# Reading a minibinder interface on limonene-1,2-epoxide hydrolase

The surface this binder covers centres on an alanine-rich helix, with aromatic side chains and a few charged residues nearby. It belongs to limonene-1,2-epoxide hydrolase from Alphaproteobacteria, and the binder is a helical minibinder of 65 residues.

Target sequence: MSHRATLEALFDDWWAGRLEAIADRFAADAVWHFSAATKPPAIGREAIMAFLTAYAAGAVATRLRLLRAAEDGDTLFIEAVEDFDTAAGRSVLVPYAGVLTFRDGLITDWRDYFDRALVDGQITGTAALPDYAQDLLEPPGR

Starting binder: SKVFTEKEIENLRKSADKLIKEAKKLVGDNPTFEELEYLAQKGTYVFTDDEIEVIIKLIKEAHDA

Predicted complex (target, then binder):
Amino acid sequence: MSHRATLEALFDDWWAGRLEAIADRFAADAVWHFSAATKPPAIGREAIMAFLTAYAAGAVATRLRLLRAAEDGDTLFIEAVEDFDTAAGRSVLVPYAGVLTFRDGLITDWRDYFDRALVDGQITGTAALPDYAQDLLEPPGR
Amino acid sequence: SKVFTEKEIENLRKSADKLIKEAKKLVGDNPTFEELEYLAQKGTYVFTDDEIEVIIKLIKEAHDA
């Protein structure tokens, strides 16, 4: 299975709320920078499972879409969009870039880069994805 | 410090209750307050830091009840 296909299956697990299936796609010692440079990473499957459990408490209707990907050996470079609702019913849209490293079909490192302040603003209702950024929700060439 | 409205606190209470429910799937039917606090602190992606402080307080109130 290609690295892209593995990640798309992970996104399906997330939509279905299969948190243990998500965690099982990581190596036992994996490092997940789920908010690179702005939050501490989740290190190891136990911490990843704790992160997913806490995520499930604050987000509903989560959908992750892979816009594009490029593979270079065991490295996968992506552009993607995360979409979820808060408990208050606010829509949060997160266009992001990511870099994943695989070993033996398992994720060993995952780094997600995005604007953290825009995420916080959408969570609190003090900001929205600006009109000029709406095309980040689709692949280029439209 | 952030002052939350009554509606915002109501929504955070729902999140605290859901975190307790999800925690039971992970660590068993009787999570300790320390286990619940640890899990709440792992919510730094979907909650703001101010929201996490409130969630931990609400978890303690529910756990001590």

Every structure and outcome here is computed, with each effect judged by comparing predicted interfaces, and nothing is measured. Each trial changes one binder residue in the reference, the best design so far.

## 1. T44->K

How does lysine fare in the binder's loop, beside target K39?

Prediction: The design ranks lower. K44 keeps threonine's contact with K39 and adds a backbone hydrogen bond to target R116. Placing a positive charge near two basic residues may cost more than that bond returns.

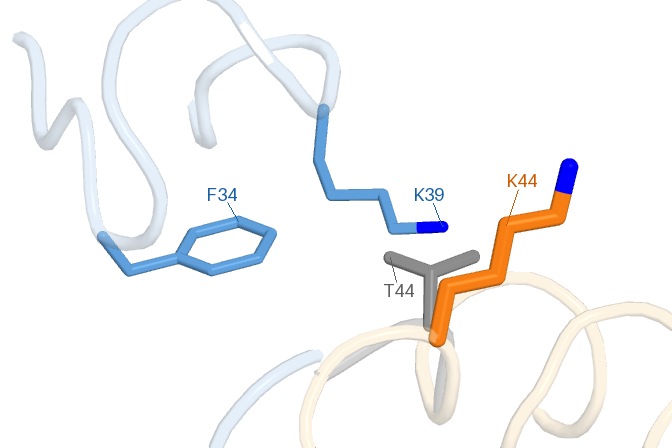
T44->K beside target F34 and K39, with the old side chain gray, the new one orange and target residues blue. Dashes in these pictures mark polar contacts in a single prediction; the discussion ignores those that don't recur across predictions.

## 2. F47->I

What happens when an aromatic loop residue becomes a branched aliphatic one?

Prediction: Binding is predicted to diminish sharply. F47 lies over target A57 and G58, whereas isoleucine reaches only G58. A flat ring probably covers this shallow stretch of helix better.

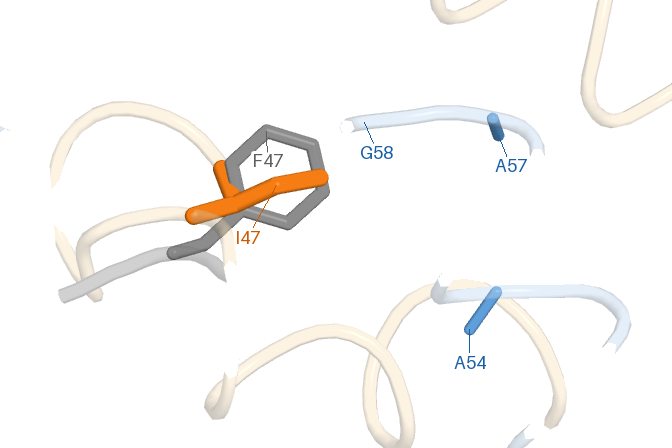
F47->I with target A54, A57 and G58.

## 3. K42->V

What does valine do in place of lysine in the binder's second helix?

Prediction: The ranking is essentially unchanged. Both side chains touch target A50, so valine may stand in for the hydrocarbon part of lysine here. Binder F47 loses contact with target A57, and the reference keeps K42.

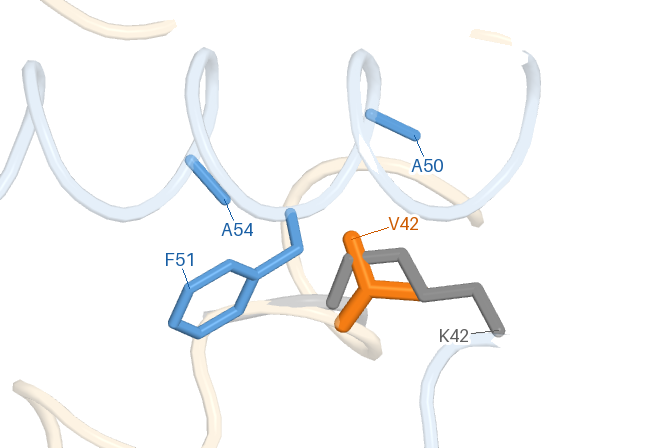
K42->V with target A50, F51 and A54.

## 4. E22->F

How does trading an acid for an aromatic ring in the first helix affect the interface?

Prediction: The change is predicted to boost binding. E22 only grazes target T53, while F22 settles against A56 and A57. Alanines offer nothing to a charge, but their methyl groups plausibly suit a nonpolar ring. Binder F47 again lets go of A57, so that loss alone is unlikely to explain trial 2. F22 joins the reference.

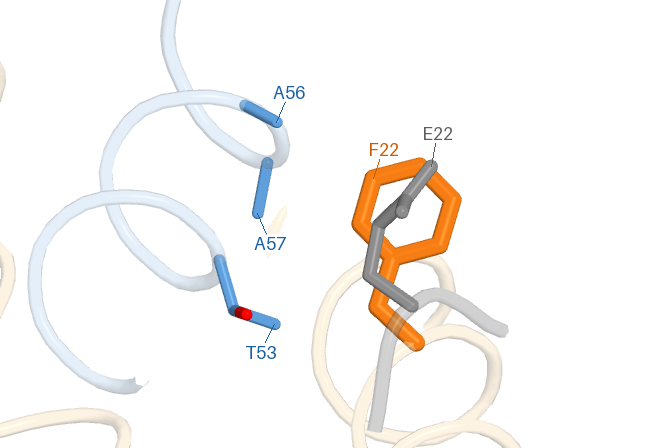
E22->F with target T53, A56 and A57.

## 5. K42->G

What follows from removing the side chain at position 42?

Prediction: This design ranks below the reference. Lysine's contact with target A50 gives way to faint brushes with A50, F51 and A54. Binder S15 gains a hydrogen bond to the target's A57 backbone, but binder L26 leaves target M49. Lost packing and glycine's tendency to loosen helices may both contribute.

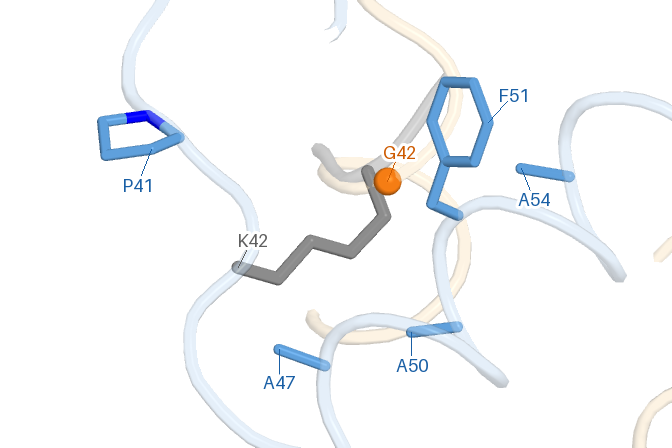
K42->G with target residues including A50, F51 and A54.

## 6. Q41->H

What does histidine do one position earlier in the second helix?

Prediction: The ranking holds steady. Neither glutamine nor histidine makes lasting contact with the target, which probably explains the indifference. Q41 stays.

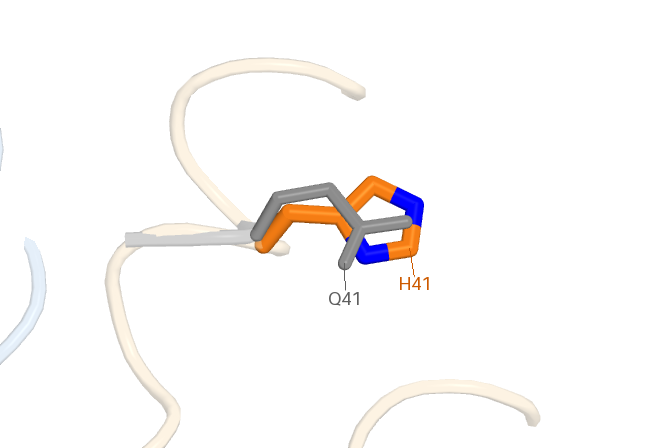
Q41->H, with no target residue near enough to draw.

## 7. G43->V

How does the loop respond when its glycine gains a branched side chain?

Prediction: The design ranks far lower, and the binder can no longer be placed reliably on the target. G43 only skims target A54. Valine may crowd that spot or resist a backbone shape that glycine adopts easily, though the uncertain structure cannot say which.

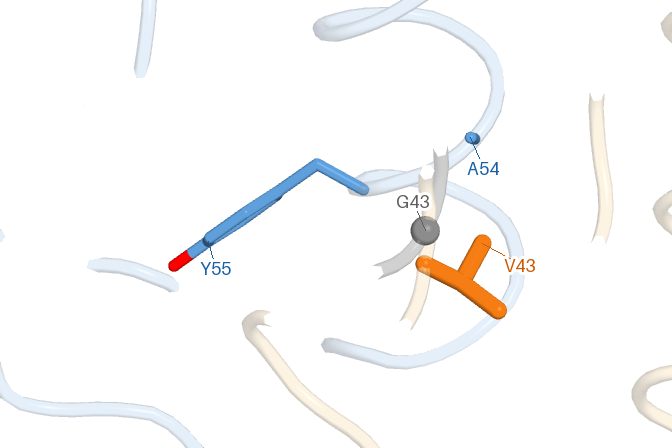
G43->V with target A54 and Y55.

## 8. V46->A

What is the effect of trimming the loop's valine to alanine?

Prediction: A large drop in binding is predicted. V46 nestles among target Y55, G58, A59 and F84, and alanine retains only G58. Binder F47 regains target A57, but the shorter side chain seems to leave a hydrophobic hollow unfilled.

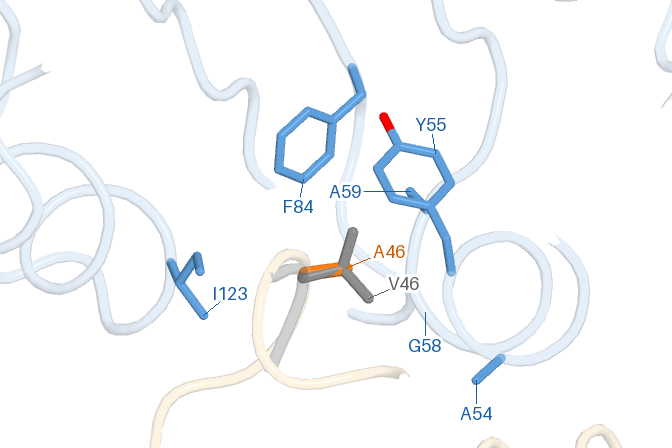
V46->A with target residues including Y55, G58, A59 and F84.

## 9. K42->V

How does the change from trial 3 fare now that the reference carries F22?

Prediction: This time it ranks much lower. Valine keeps the contact with target A50 and also meets F51. F22 may seat the binder in a way that leaves less tolerance here, but the contacts do not settle the cause. A neutral change in one design need not be neutral in the next.

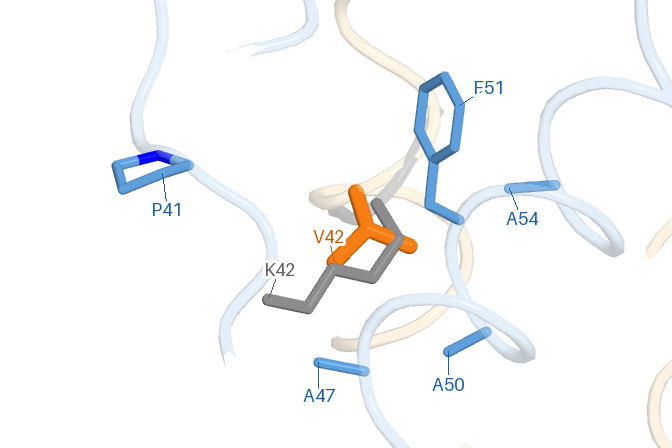
K42->V with target residues including A50 and F51.

## 10. L19->F

What does another phenylalanine do in the first helix?

Prediction: Binding is expected to diminish. L19 touches target A57, while F19 reaches A54 as well, and binder F47 regains A57. These added contacts do not explain the decline, although a ring might crowd the binder's neighbouring side chains.

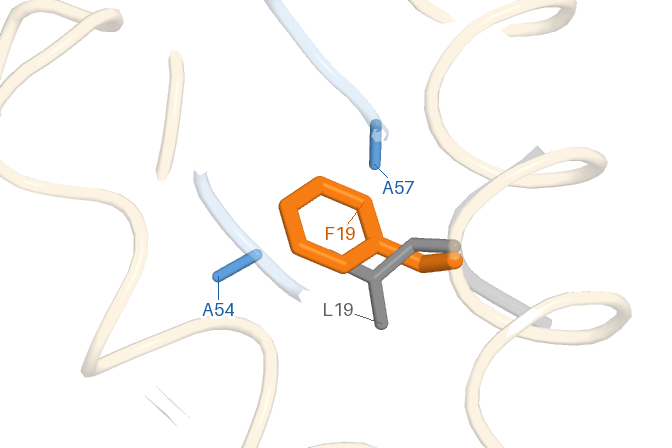
L19->F with target A54 and A57.

## 11. F47->Y

What comes of adding a hydroxyl to the ring at position 47?

Prediction: Tyrosine ranks lower. Both rings rest on target G58, so the contacts offer no clear reason. The hydroxyl may lose some water without finding a partner. Together with trial 2, this suggests a preference for a nonpolar, flat side chain.

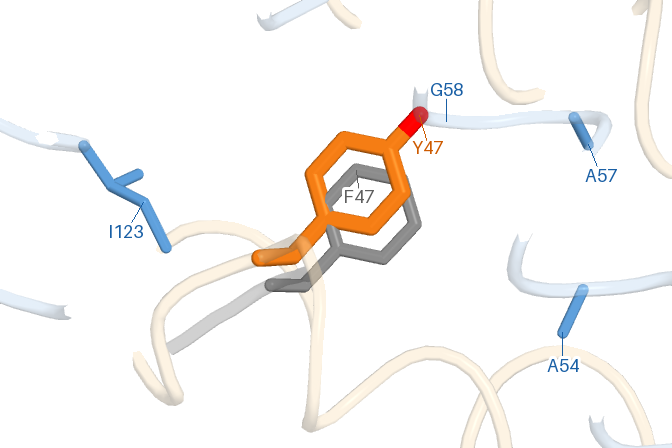
F47->Y with target A54, A57, G58 and I123.

## 12. T44->D

How does a negative charge fare beside target K39?

Prediction: There is no appreciable change in rank. In this reference, T44 touches K39 and hydrogen-bonds to target R116 through the backbone. Aspartate trades that bond for contact with target F34, and no salt bridge appears. Elsewhere, binder S15 bonds to the target's A57 backbone and binder L26 leaves target T53. Gains and losses may cancel, and T44 stays.

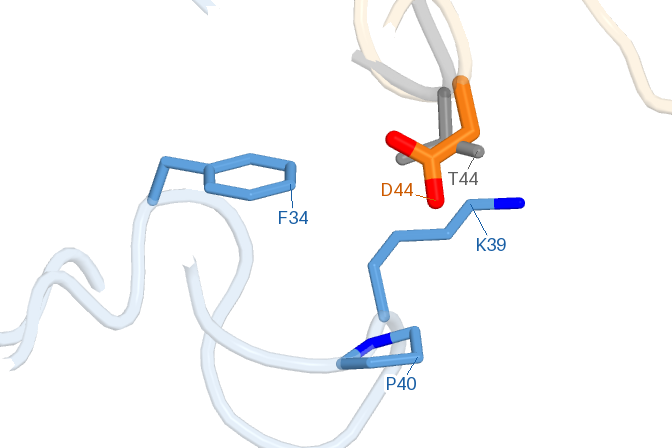
T44->D with target F34, K39 and P40.

## 13. Y38->T

What happens when a tyrosine in the second helix shrinks to threonine?

Prediction: The change is predicted to diminish binding. Y38 makes only glancing contact with target A47 and A50, and threonine has no stable partner. Even light coverage may help, or threonine may suit the binder's helix less well.

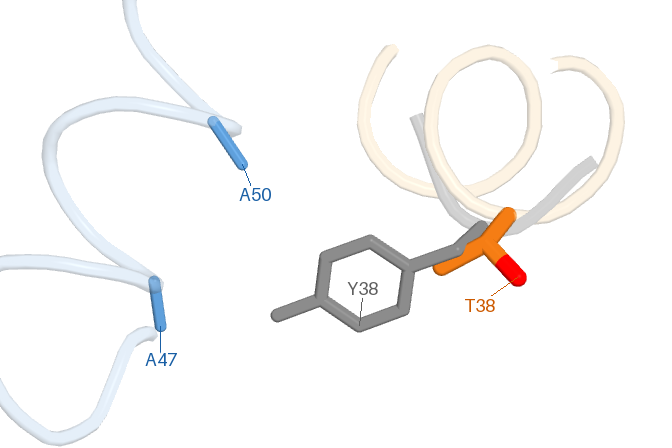
Y38->T with target A47 and A50.

## 14. K42->L

What does leucine, a longer hydrophobic side chain than valine, do at position 42?

Prediction: The design falls far down the ranking. Like valine in trial 9, leucine adds target F51 to the A50 contact, and binder L26 now touches A50 too. Since leucine favors helices, poor helix formation is an unlikely cause. With F22 present, this spot may prefer lysine's slender, flexible chain and charged tip.

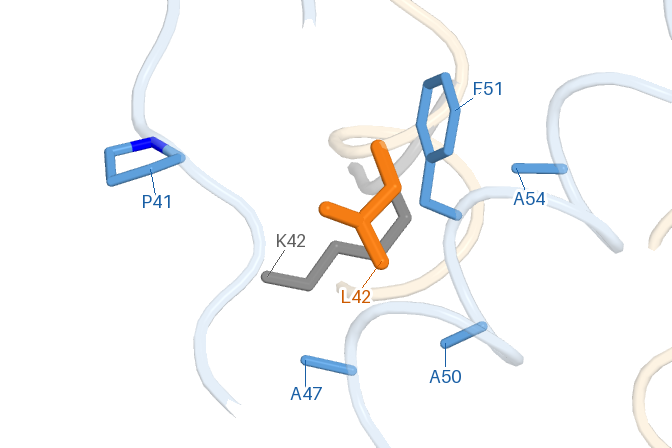
K42->L with target residues including A50 and F51.

## 15. V46->G

How does the loop behave with no side chain at position 46?

Prediction: It ranks far lower, with no dependable bound arrangement. Glycine has no side chain to replace valine's against target Y55, G58, A59 and F84, and it makes the loop more flexible. Alongside the alanine result, this points to V46 as an anchor.

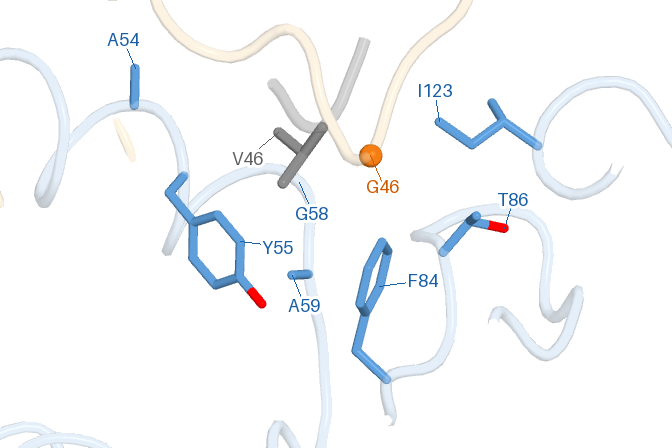
V46->G with target residues including Y55, G58, A59 and F84.

## 16. Y45->M

What happens when methionine replaces the loop's tyrosine?

Prediction: The design ranks higher. Y45 sits among target F34, F51, Y55 and F114, hydrogen-bonds to E82 and makes a backbone hydrogen bond to R116. M45 gives up E82 and R116, keeps the aromatic neighbours and reaches target V94. A flexible, nonpolar chain may fit this pocket well enough to outweigh the lost bonds. M45 joins the reference.

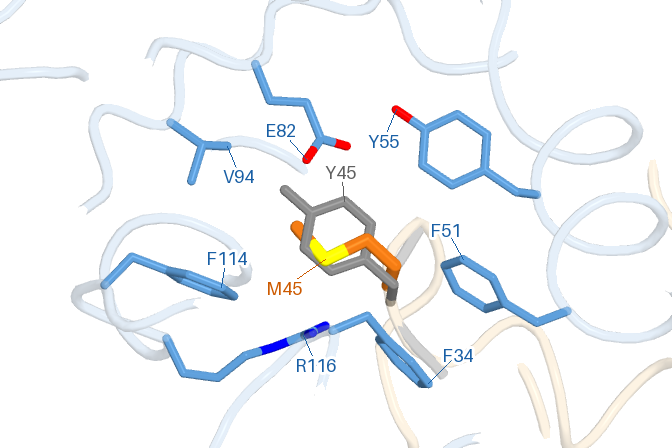
Y45->M with target residues including F34, F51, Y55, E82, V94 and F114.

## 17. G43->Y

What does an aromatic side chain do in place of the loop's glycine?

Prediction: Predicted binding diminishes steeply. Where glycine skims target A54, tyrosine spreads over A54, A57 and G58. Binder K18, K42 and T44 gain contacts, but binder N11, L19 and V46 lose target A88, A57 and A59, respectively. The binder appears to shift around the new bulk, consistent with a need for glycine here.

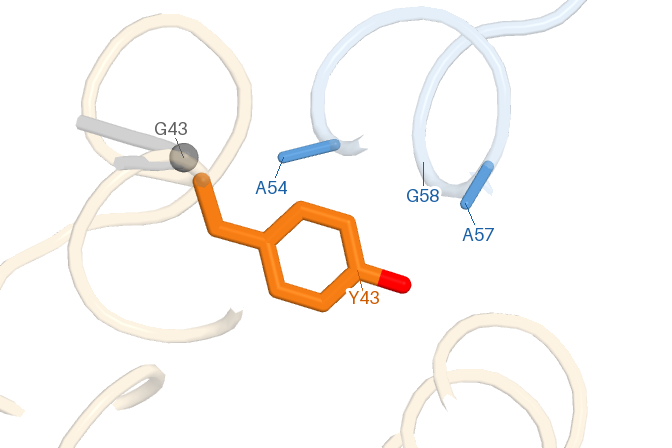
G43->Y with target A54, A57 and G58.

## 18. M45->W

How does tryptophan fare in the pocket that methionine occupies?

Prediction: It ranks far below the reference. W45 keeps methionine's partners, adds target S35 and E82, and restores the hydrogen bonds to E82 and R116. Meanwhile, binder L39 loses target A54 and binder V46 loses target A59. The large, rigid ring may pry its neighbours away from the surface.

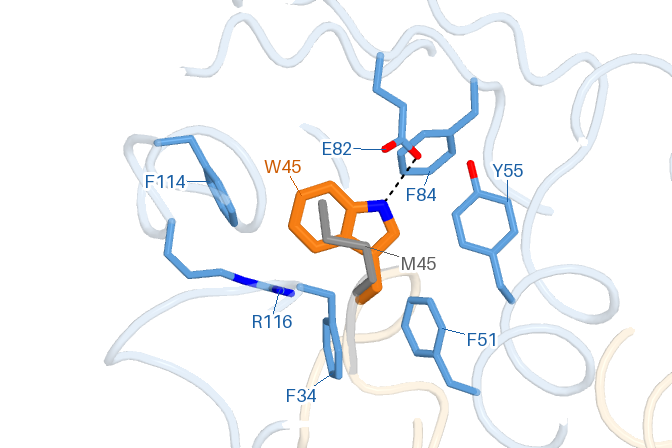
M45->W with target residues including F34, F51, Y55, E82, F114 and R116.

## The final design

The best design carries E22->F and Y45->M. It ranks far higher than the start, and its interface is predicted with confidence.

Final binder: SKVFTEKEIENLRKSADKLIKFAKKLVGDNPTFEELEYLAQKGTMVFTDDEIEVIIKLIKEAHDA

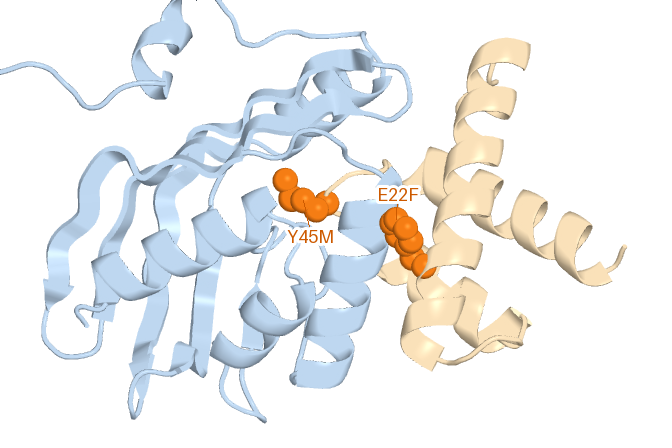
The final complex, with the target pale blue, the binder pale orange and the changed side chains F22 and M45 as orange spheres.

## What this target wants from a binder

The predictions favor a closely fitted, mostly nonpolar loop. Binder position 45 does best with flexible methionine in the pocket of target F34, F51, Y55, V94 and F114. Position 46 needs valine's bulk against target Y55 and F84, position 47 prefers phenylalanine over target G58, and position 43 favors glycine. Threonine or aspartate serves at 44, while binder D49 supplies a modelled salt bridge to target K39.

Along the target's alanine-rich helix, the predictions favor binder F22 over A56 and A57, with L19 beside it and Y38 and K42 near A50. Position 41, away from the target, tolerates histidine.

They argue against adding a side chain at 43, lysine at 44, tryptophan at 45, shrinking 38 or 46, and phenylalanine at 19. With F22 in place, glycine and branched hydrophobic residues at 42 are also disfavored. Several lower-ranked designs gain contacts or hydrogen bonds, so a good fit appears to matter more here than touching more of the target.